Mutating a nanobody against a Halogranum output domain

The target was a halobacterial output domain-containing protein from Halogranum, and the sequence used may represent just one domain of it. Its binding site combined exposed beta strands with a neighbouring helical stretch.

Target sequence: MNDEQANGRQSESLAPADRADAATATTVVLSYAPATERVATALSAESYRTYLCRTRRGPVAVGDEFEEFVSCGCGTTRDITLRVEDTVDGAVVTNETRFVFEPRDERGG

The binder was a nanobody, a single antibody domain with three variable loops, CDR1 to CDR3.

Starting binder: QVQLVESGGGLVQVGGSLRLSCVVSGSTLSRNVIGWYRQAPGKRREMVADIGSNGKARYAGSVKGRFTISRDNAKKTSYLQMNNVKPEDTGVYYCRLLDVHAYWGQGTQVTVSS

The predicted pose of the binder on its target:
């Protein structure tokens, strides 16, 4: 089980309003690193977006980072980091949330 | 390949009006967000406005009441109507599309003169 919800308990010492309102985020913009075309292509898969909705359900805040990986084909994977850059209409990931990806060279610049 | 082309920038006098357009080409999802950002010399890029396919708009406080964002889904175009412009509105205005990936246009210059 993903412990992201459990980590949110430690964040609750801050007021819940700091994590935006409880409404569904219709869109969450995630930057990814490393920013290669193979990673971009892998992130475009509908199954990957479904995976993120399930594993990252619940409140998110701009600046949250999480480690993931994508399939590069031929049985290989590539580690990536995702960071929340923006949320639209709300800040709670649900089955209705759409993830939008943008490249980030933050780890390399 | 998704591409965004901004147009409508130029010189405008303080208190005047200008309308920017952003035409999206390429295949896109039916649900997306189109936004406008701007960057003044020596400053970082800032959000101006955005609008979802459902017509819900957001505005930066500095432009609320003066600028109006709209979109025509059939033409795949967003408009930014800039009214009562001020010197601080000077900058390069960029269109951003939030589809599966975020896409940016090359920008269009707006210069507000007295």
């Amino acid at each position: 089980m993903n412990d992201e919800q459990a980590n949110g308990r430690q964040s609750e010492s801050l007021a819940p309003a700091d994590r935006a309102d409880a409404a569904t985020a219709t869109t969450v913009v995630l930057s990814y690193a490393p920013a290669t075309e193979r990673v971009a292509t892998a992130l475009s898969a509908e199954s990957y977006r479904t995976y993120l909705c399930r594993t990252r359900r619940g409140p998110v805040a701009v600046g949250d980072e999480f480690e993931e990986f994508v399939s590069c084909g031929c049985g290989t994977t590539r580690d990536i980091t995702l960071r929340v850059e923006d949320t639209v209409d709300g800040a709670v990931v649900t089955n209705e949330t759409r993830f939008v990806f943008e490249p980030r060279d933050e780890r390399g610049g | 390949q998704v591409q965004l082309v901004e147009s409508g920038g130029g010189l405008v006098q303080v208190g005047g009006s200008l309308r920017l357009s952003c035409v999206v080409s390429g295949s896109t999802l039916s649900r997306n967000v189109i936004g406008w950002y701007r960057q003044a010399p020596g400053k970082r890029r800032e959000m101006v406005a955005d609008i979802g396919s459902n017509g819900k708009a957001r505005y930066a406080g500095s432009v609320k009441g003066r600028f109006t964002i709209s979109r025509d889904n059939a033409k795949k175009t967003s408009y930014l109507q800039m009214n009562n412009v001020k010197p601080e509105d000077t900058g390069v205005y960029y269109c951003r599309l939030l589809d599966v990936h975020a896409y940016w246009g090359q920008g269009t210059q707006v210069t507000v003169s007295s």

Residues are numbered sequentially along each chain, not by an antibody scheme. All structures and outcomes here are a model's predictions, unverified by measurement.

At the start, the binder's CDR3 lay along the target strand carrying Phe101 and reached the helical residues Ala40 and Ser44. CDR2 formed salt bridges with target Asp86 and Asp89, and CDR1 rested on target Arg98. Each step mutated the best design so far and was compared with it.

The first step was Val100→Glu in CDR3, and all told, the variant was predicted to bind the target more weakly. Valine had packed against target Ser44 while its backbone hydrogen-bonded to that of target Phe101. With glutamate, the binder had no reliable placement, perhaps because a charge is costly to bury there.

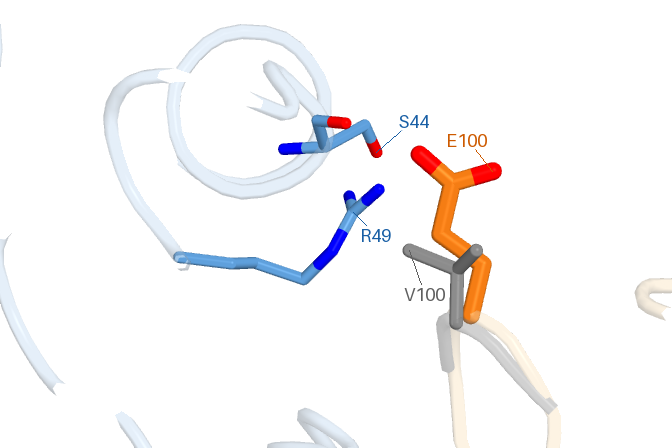
Val100→Glu overlaid on the earlier pose, with the old side chain gray, the new one orange, and target Ser44 and Arg49 blue. Here and below, any dashes link polar atoms that lie close in one sampled model; the text counts only contacts that most of the models share.

Carrying Asp99→Met, also in CDR3, the modelled complex appeared far less stable than the starting one. Aspartate had only grazed target Phe99 and Val100, yet methionine left the binding position uncertain. Such light contacts did not explain the loss.

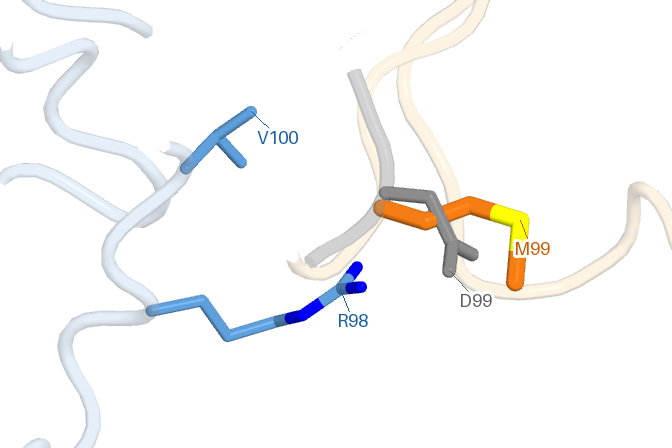
Asp99→Met with target Arg98 and Val100.

With Val100→Ser installed, the design was expected to be an inferior binder. No dependable arrangement replaced valine's contacts with target Ser44 and Phe101. Small, polar serine probably offered too little packing surface.

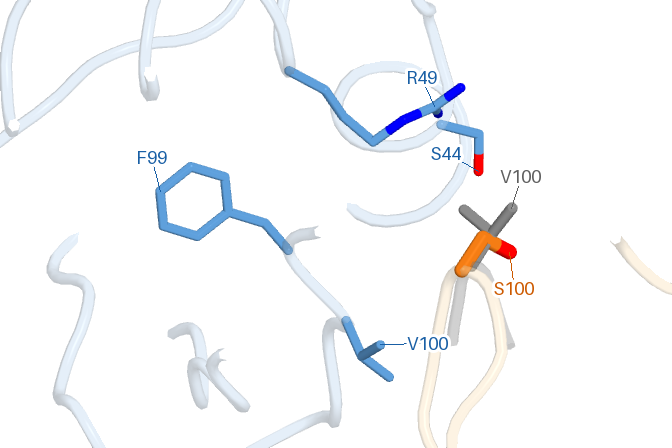
Val100→Ser overlaid on the earlier pose, with target Ser44, Arg49, Phe99 and Val100.

The next step, Arg96→Lys at the base of CDR3, gave a variant predicted to bind far more strongly. Arginine had merely brushed target Asp86, whereas lysine formed a salt bridge with target Glu102. Elsewhere, binder Asn54 gained a hydrogen bond to target Asp89, while binder Lys56 stopped packing on that residue and binder His101 stopped packing on target Phe101. The slimmer positive side chain may have let the whole interface settle differently. This became the best design so far, and Lys96 was carried forward.

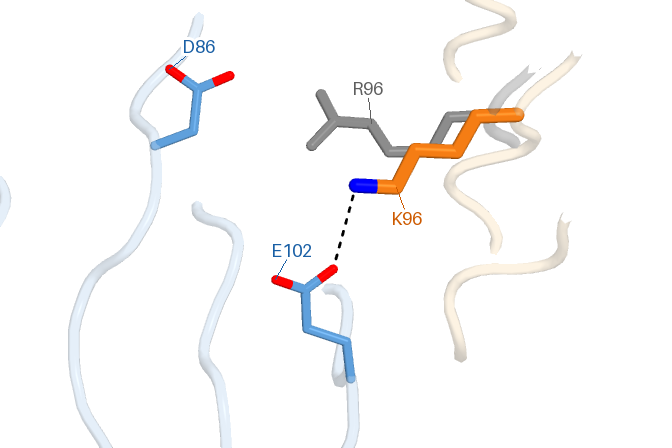
Arg96→Lys with target Asp86 and Glu102.

Carrying Val100→Glu, now alongside Lys96, the computed complex appeared much less stable than the best design so far. Valine had still held target Ser44 and Phe101, and glutamate again gave no trustworthy placement. The nearby positive charge of target Arg49 evidently did not compensate.

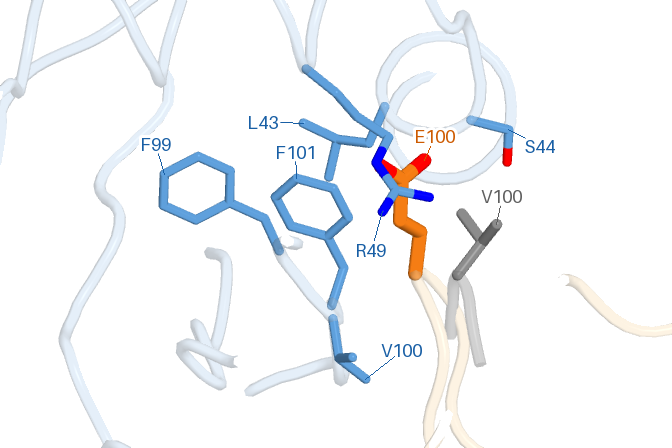
Val100→Glu overlaid on the earlier pose, with target Leu43, Ser44, Arg49 and Phe101.

With Val100→Met installed, the binder was predicted to be greatly inferior. Methionine kept both the packing on target Ser44 and the backbone bond to target Phe101, and binder Leu98 and Asp99 even gained backbone hydrogen bonds to target Arg98. The contacts did not account for this result, a reminder that more bonds need not mean a better design.

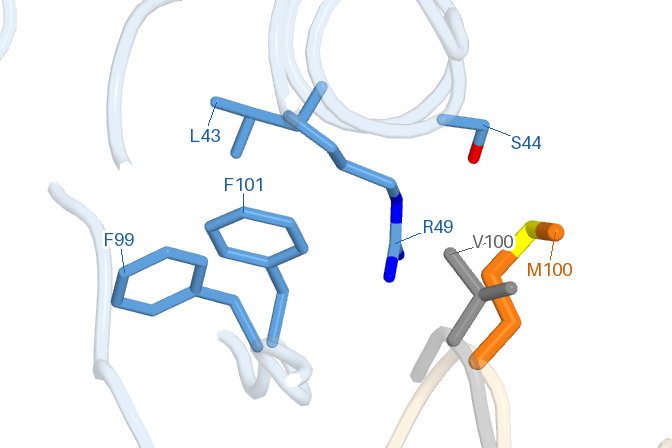
Val100→Met with target Leu43, Ser44, Arg49 and Phe101.

All told, the Asp99→Trp variant was computed to bind far more weakly. Aspartate had lightly touched target Arg98, Phe99 and Val100, and with tryptophan no convincing complex emerged. Bulk could have contributed, but so could losing a negative charge near the target's arginine.

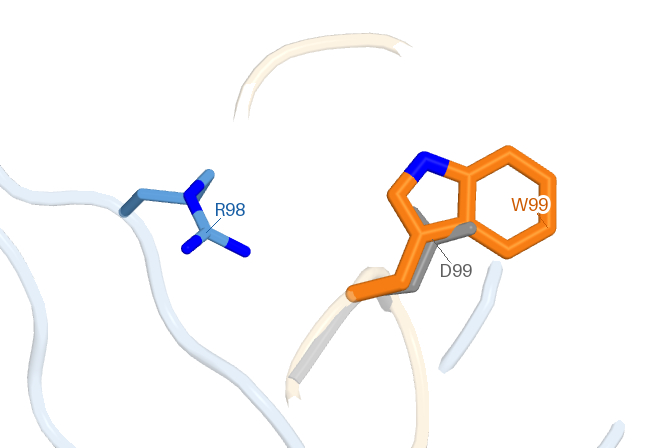
Asp99→Trp with target Arg98.

Carrying Asp99→Asn, the predicted complex appeared far less stable. Aspartate's glancing contacts again gave way to an uncertain placement. Because asparagine is nearly the same shape but neutral, this suggested that the charge mattered, either by attracting target Arg98 or by organizing the binder's own loop.

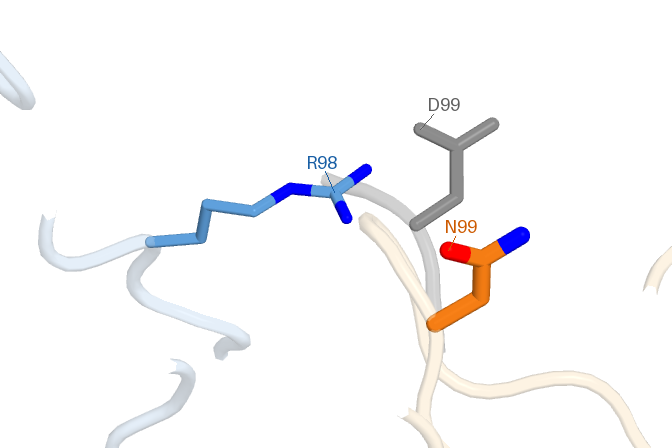
Asp99→Asn with target Arg98.

With Asp99→Pro installed, the design was expected to bind less well. Where aspartate had made only faint contact, proline packed on target Ser44 and Phe101 and formed a backbone hydrogen bond with the latter. The binder had shifted to a different pose, however, so proline was taking over a role previously played by binder Val100.

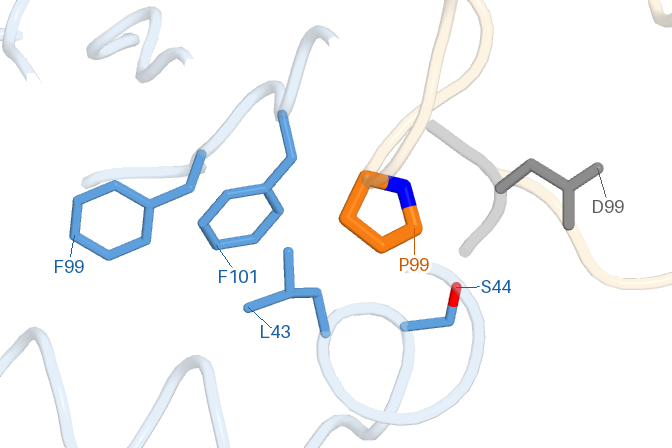
Asp99→Pro with the old binder overlaid on the new pose, beside target Leu43, Ser44, Phe99 and Phe101.

The Val100→Phe variant was predicted to bind much more weakly. Valine's hold on target Ser44 and Phe101 was replaced by no credible binding arrangement. The aromatic ring was probably too large for the space between the target's helix and strand.

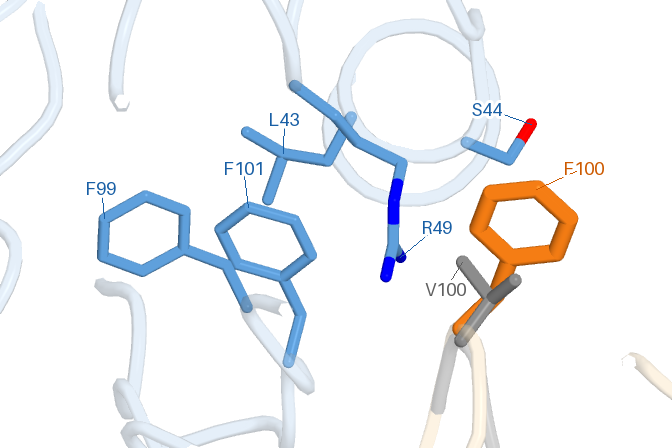
Val100→Phe with target Leu43, Ser44, Arg49 and Phe101.

Carrying Ala102→Ser in CDR3, the modelled complex appeared far less stable. Alanine had made a backbone hydrogen bond with target Phe101, but the serine variant could not be placed with confidence. Serine has the same backbone, so its added hydroxyl was plausibly unwelcome in a spot suited to nonpolar groups.

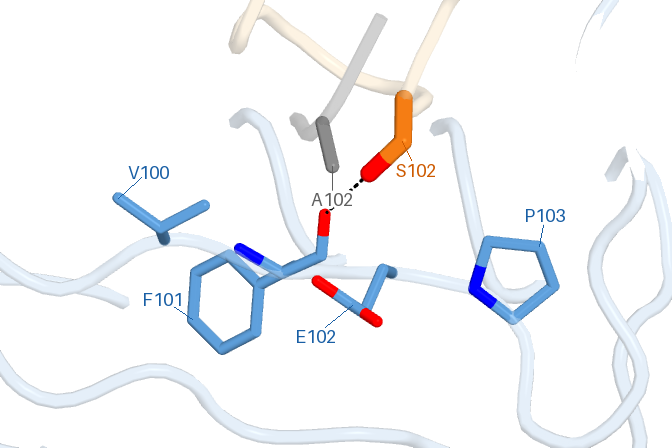
Ala102→Ser with target Val100, Phe101, Glu102 and Pro103.

With Val100→Leu installed, the binder was predicted to be inferior. Leucine packed on target Ser44 and also reached target Arg49, but lost the backbone bond to target Phe101. Valine branches right next to the backbone, which favors strand geometry, and the longer leucine may have pushed the paired chains apart.

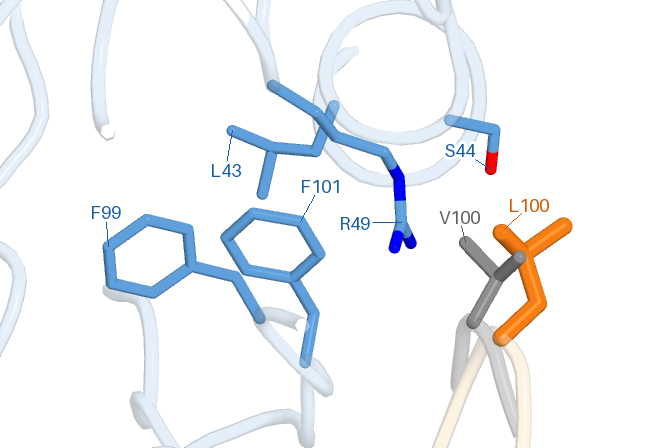
Val100→Leu with target Leu43, Ser44, Arg49 and Phe101.

All told, the Val100→Tyr variant was expected to bind far more weakly. As with phenylalanine, valine's packing and backbone pairing gave way to an unresolved placement, consistent with a site that has little room for a ring.

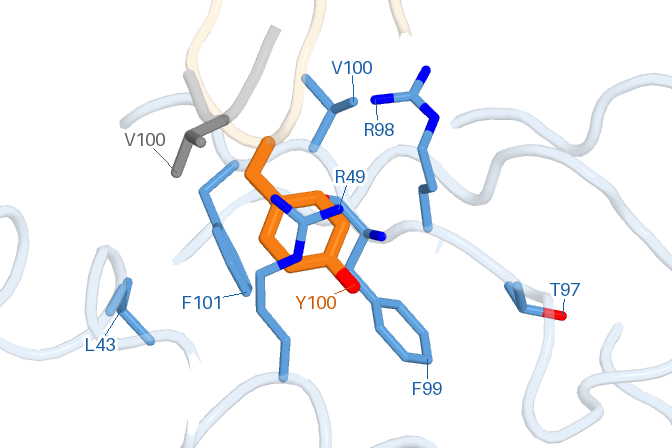
Val100→Tyr overlaid on the earlier pose, with target Leu43, Arg49, Phe99 and Phe101.

Carrying Arg58→Tyr in CDR2, the computed complex appeared much less stable. Arginine had formed a salt bridge with target Asp86, hydrogen-bonded to the backbone of target Thr87 and packed on target Val88. Tyrosine left no reliable pose, probably because a neutral ring cannot reproduce that combination of charge and reach.

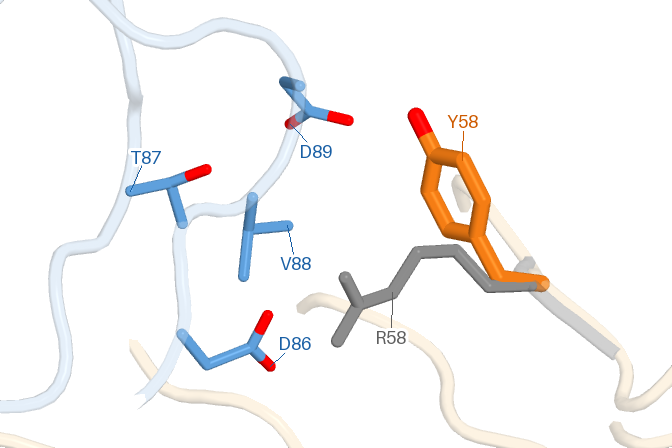
Arg58→Tyr overlaid on the earlier pose, with target Asp86, Thr87, Val88 and Asp89.

With Ala102→Val installed, the design was predicted to be a superior binder. Valine kept the backbone bond to target Phe101 and added packing on target Glu102, as might be expected of a compact, strand-favoring side chain. Binder His101 lost its hydrogen bond to the backbone of target Phe101, and binder Lys96 lost its salt bridge, so that bridge was apparently dispensable. Val102 joined Lys96 in the best design so far.

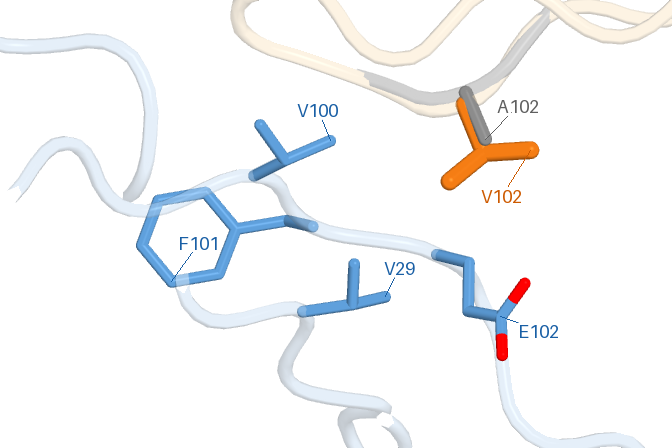
Ala102→Val with target Val29, Val100, Phe101 and Glu102.

The Lys56→Phe variant, altered in CDR2, was computed to bind far more weakly. Both side chains made only marginal contact with target Asp89, and binder Val100 gained packing on target Arg49. These contacts offered no explanation, though losing a positive charge near an acidic patch may have mattered.

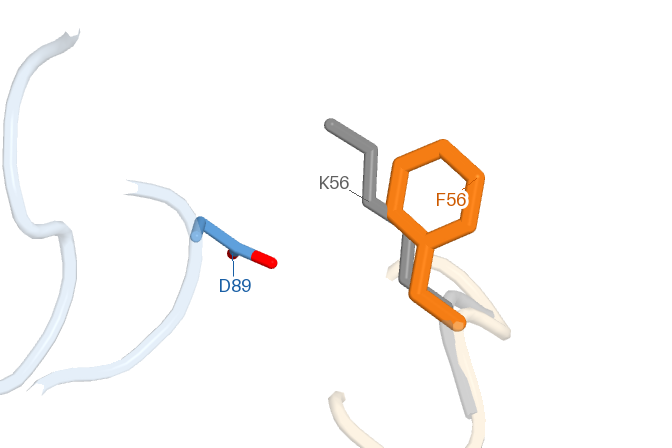
Lys56→Phe with target Asp89.

Carrying His101→Phe in CDR3, the modelled complex appeared more stable than the best design so far. Histidine had packed on target Ala40 and hydrogen-bonded to its backbone and to target Ser44. Phenylalanine gave up those bonds but packed against target Tyr32, Ala40, Ser44 and Phe101. This partly aromatic pocket seemed to reward a nonpolar ring more than polar bonding, and the mutation was carried forward.

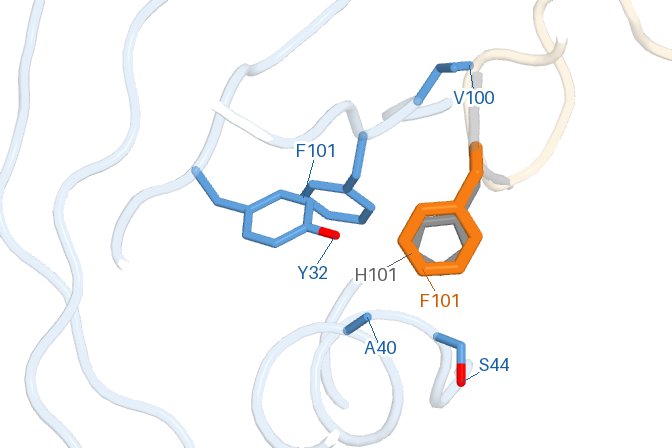
His101→Phe with target Tyr32, Ala40, Ser44 and Phe101.

With Val102→Ile installed, the binder was predicted to be inferior. Isoleucine packed on target Val100 as well as Glu102, but lost the backbone bond to target Phe101. Binder Leu98 also came off target Val29, and binder Phe101 came off target Tyr32. One extra carbon may have been enough to wedge the loop out of position.

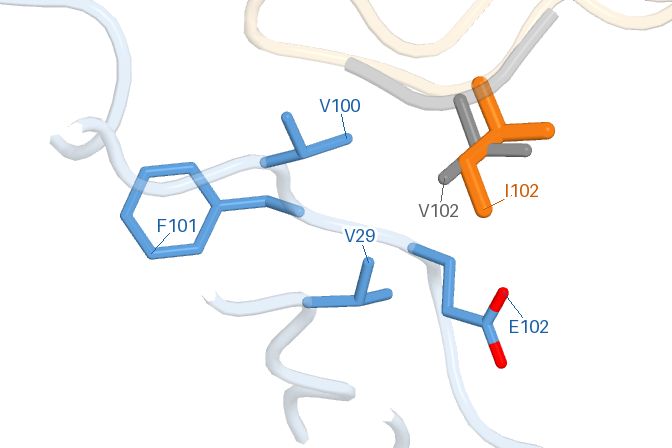
Val102→Ile with target Val29, Val100, Phe101 and Glu102.

The best design overall therefore carried Arg96→Lys, Ala102→Val and His101→Phe. It was predicted to bind far better than the starting nanobody, and its interface was modelled with confidence.

Final binder: QVQLVESGGGLVQVGGSLRLSCVVSGSTLSRNVIGWYRQAPGKRREMVADIGSNGKARYAGSVKGRFTISRDNAKKTSYLQMNNVKPEDTGVYYCKLLDVFVYWGQGTQVTVSS

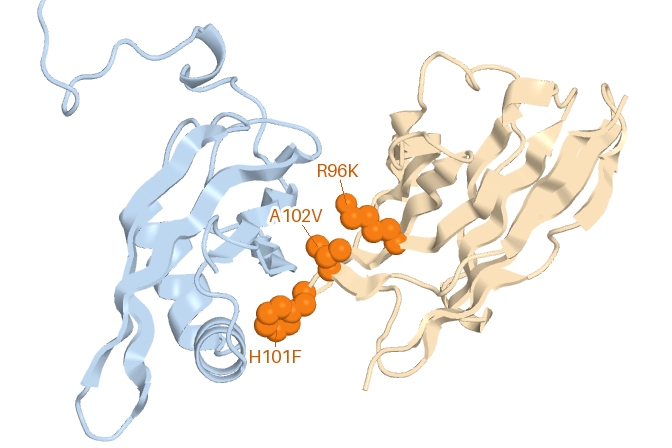
The final complex, with the target pale blue, the binder pale orange and the side chains changed from the start as orange spheres.

The predictions favored a binder whose CDR3 paired backbone to backbone with target Phe101, through compact valines at binder positions 100 and 102. At position 100, charged, small polar, longer and aromatic replacements all fared worse. At position 102, valine did better than alanine or isoleucine, and serine did much worse than alanine. Between the valines, phenylalanine at position 101 suited the pocket formed by target Tyr32, Ala40, Ser44 and Phe101. Binder Leu98 packed on target Val29 and Val100, and binder Arg31 rested on target Arg98, though neither was varied.

Around that core, the predictions favored lysine over arginine at binder position 96, aspartate at 99, and positive side chains at 56 and 58 facing the target's acidic patch. Binder Arg58 engaged target Asp86, while binder Asn54 hydrogen-bonded to target Asp89. The changes to avoid, on this computed evidence, were crowding the backbone pairing, putting polar side chains in place of the valines, and removing charges merely because they seemed to touch little.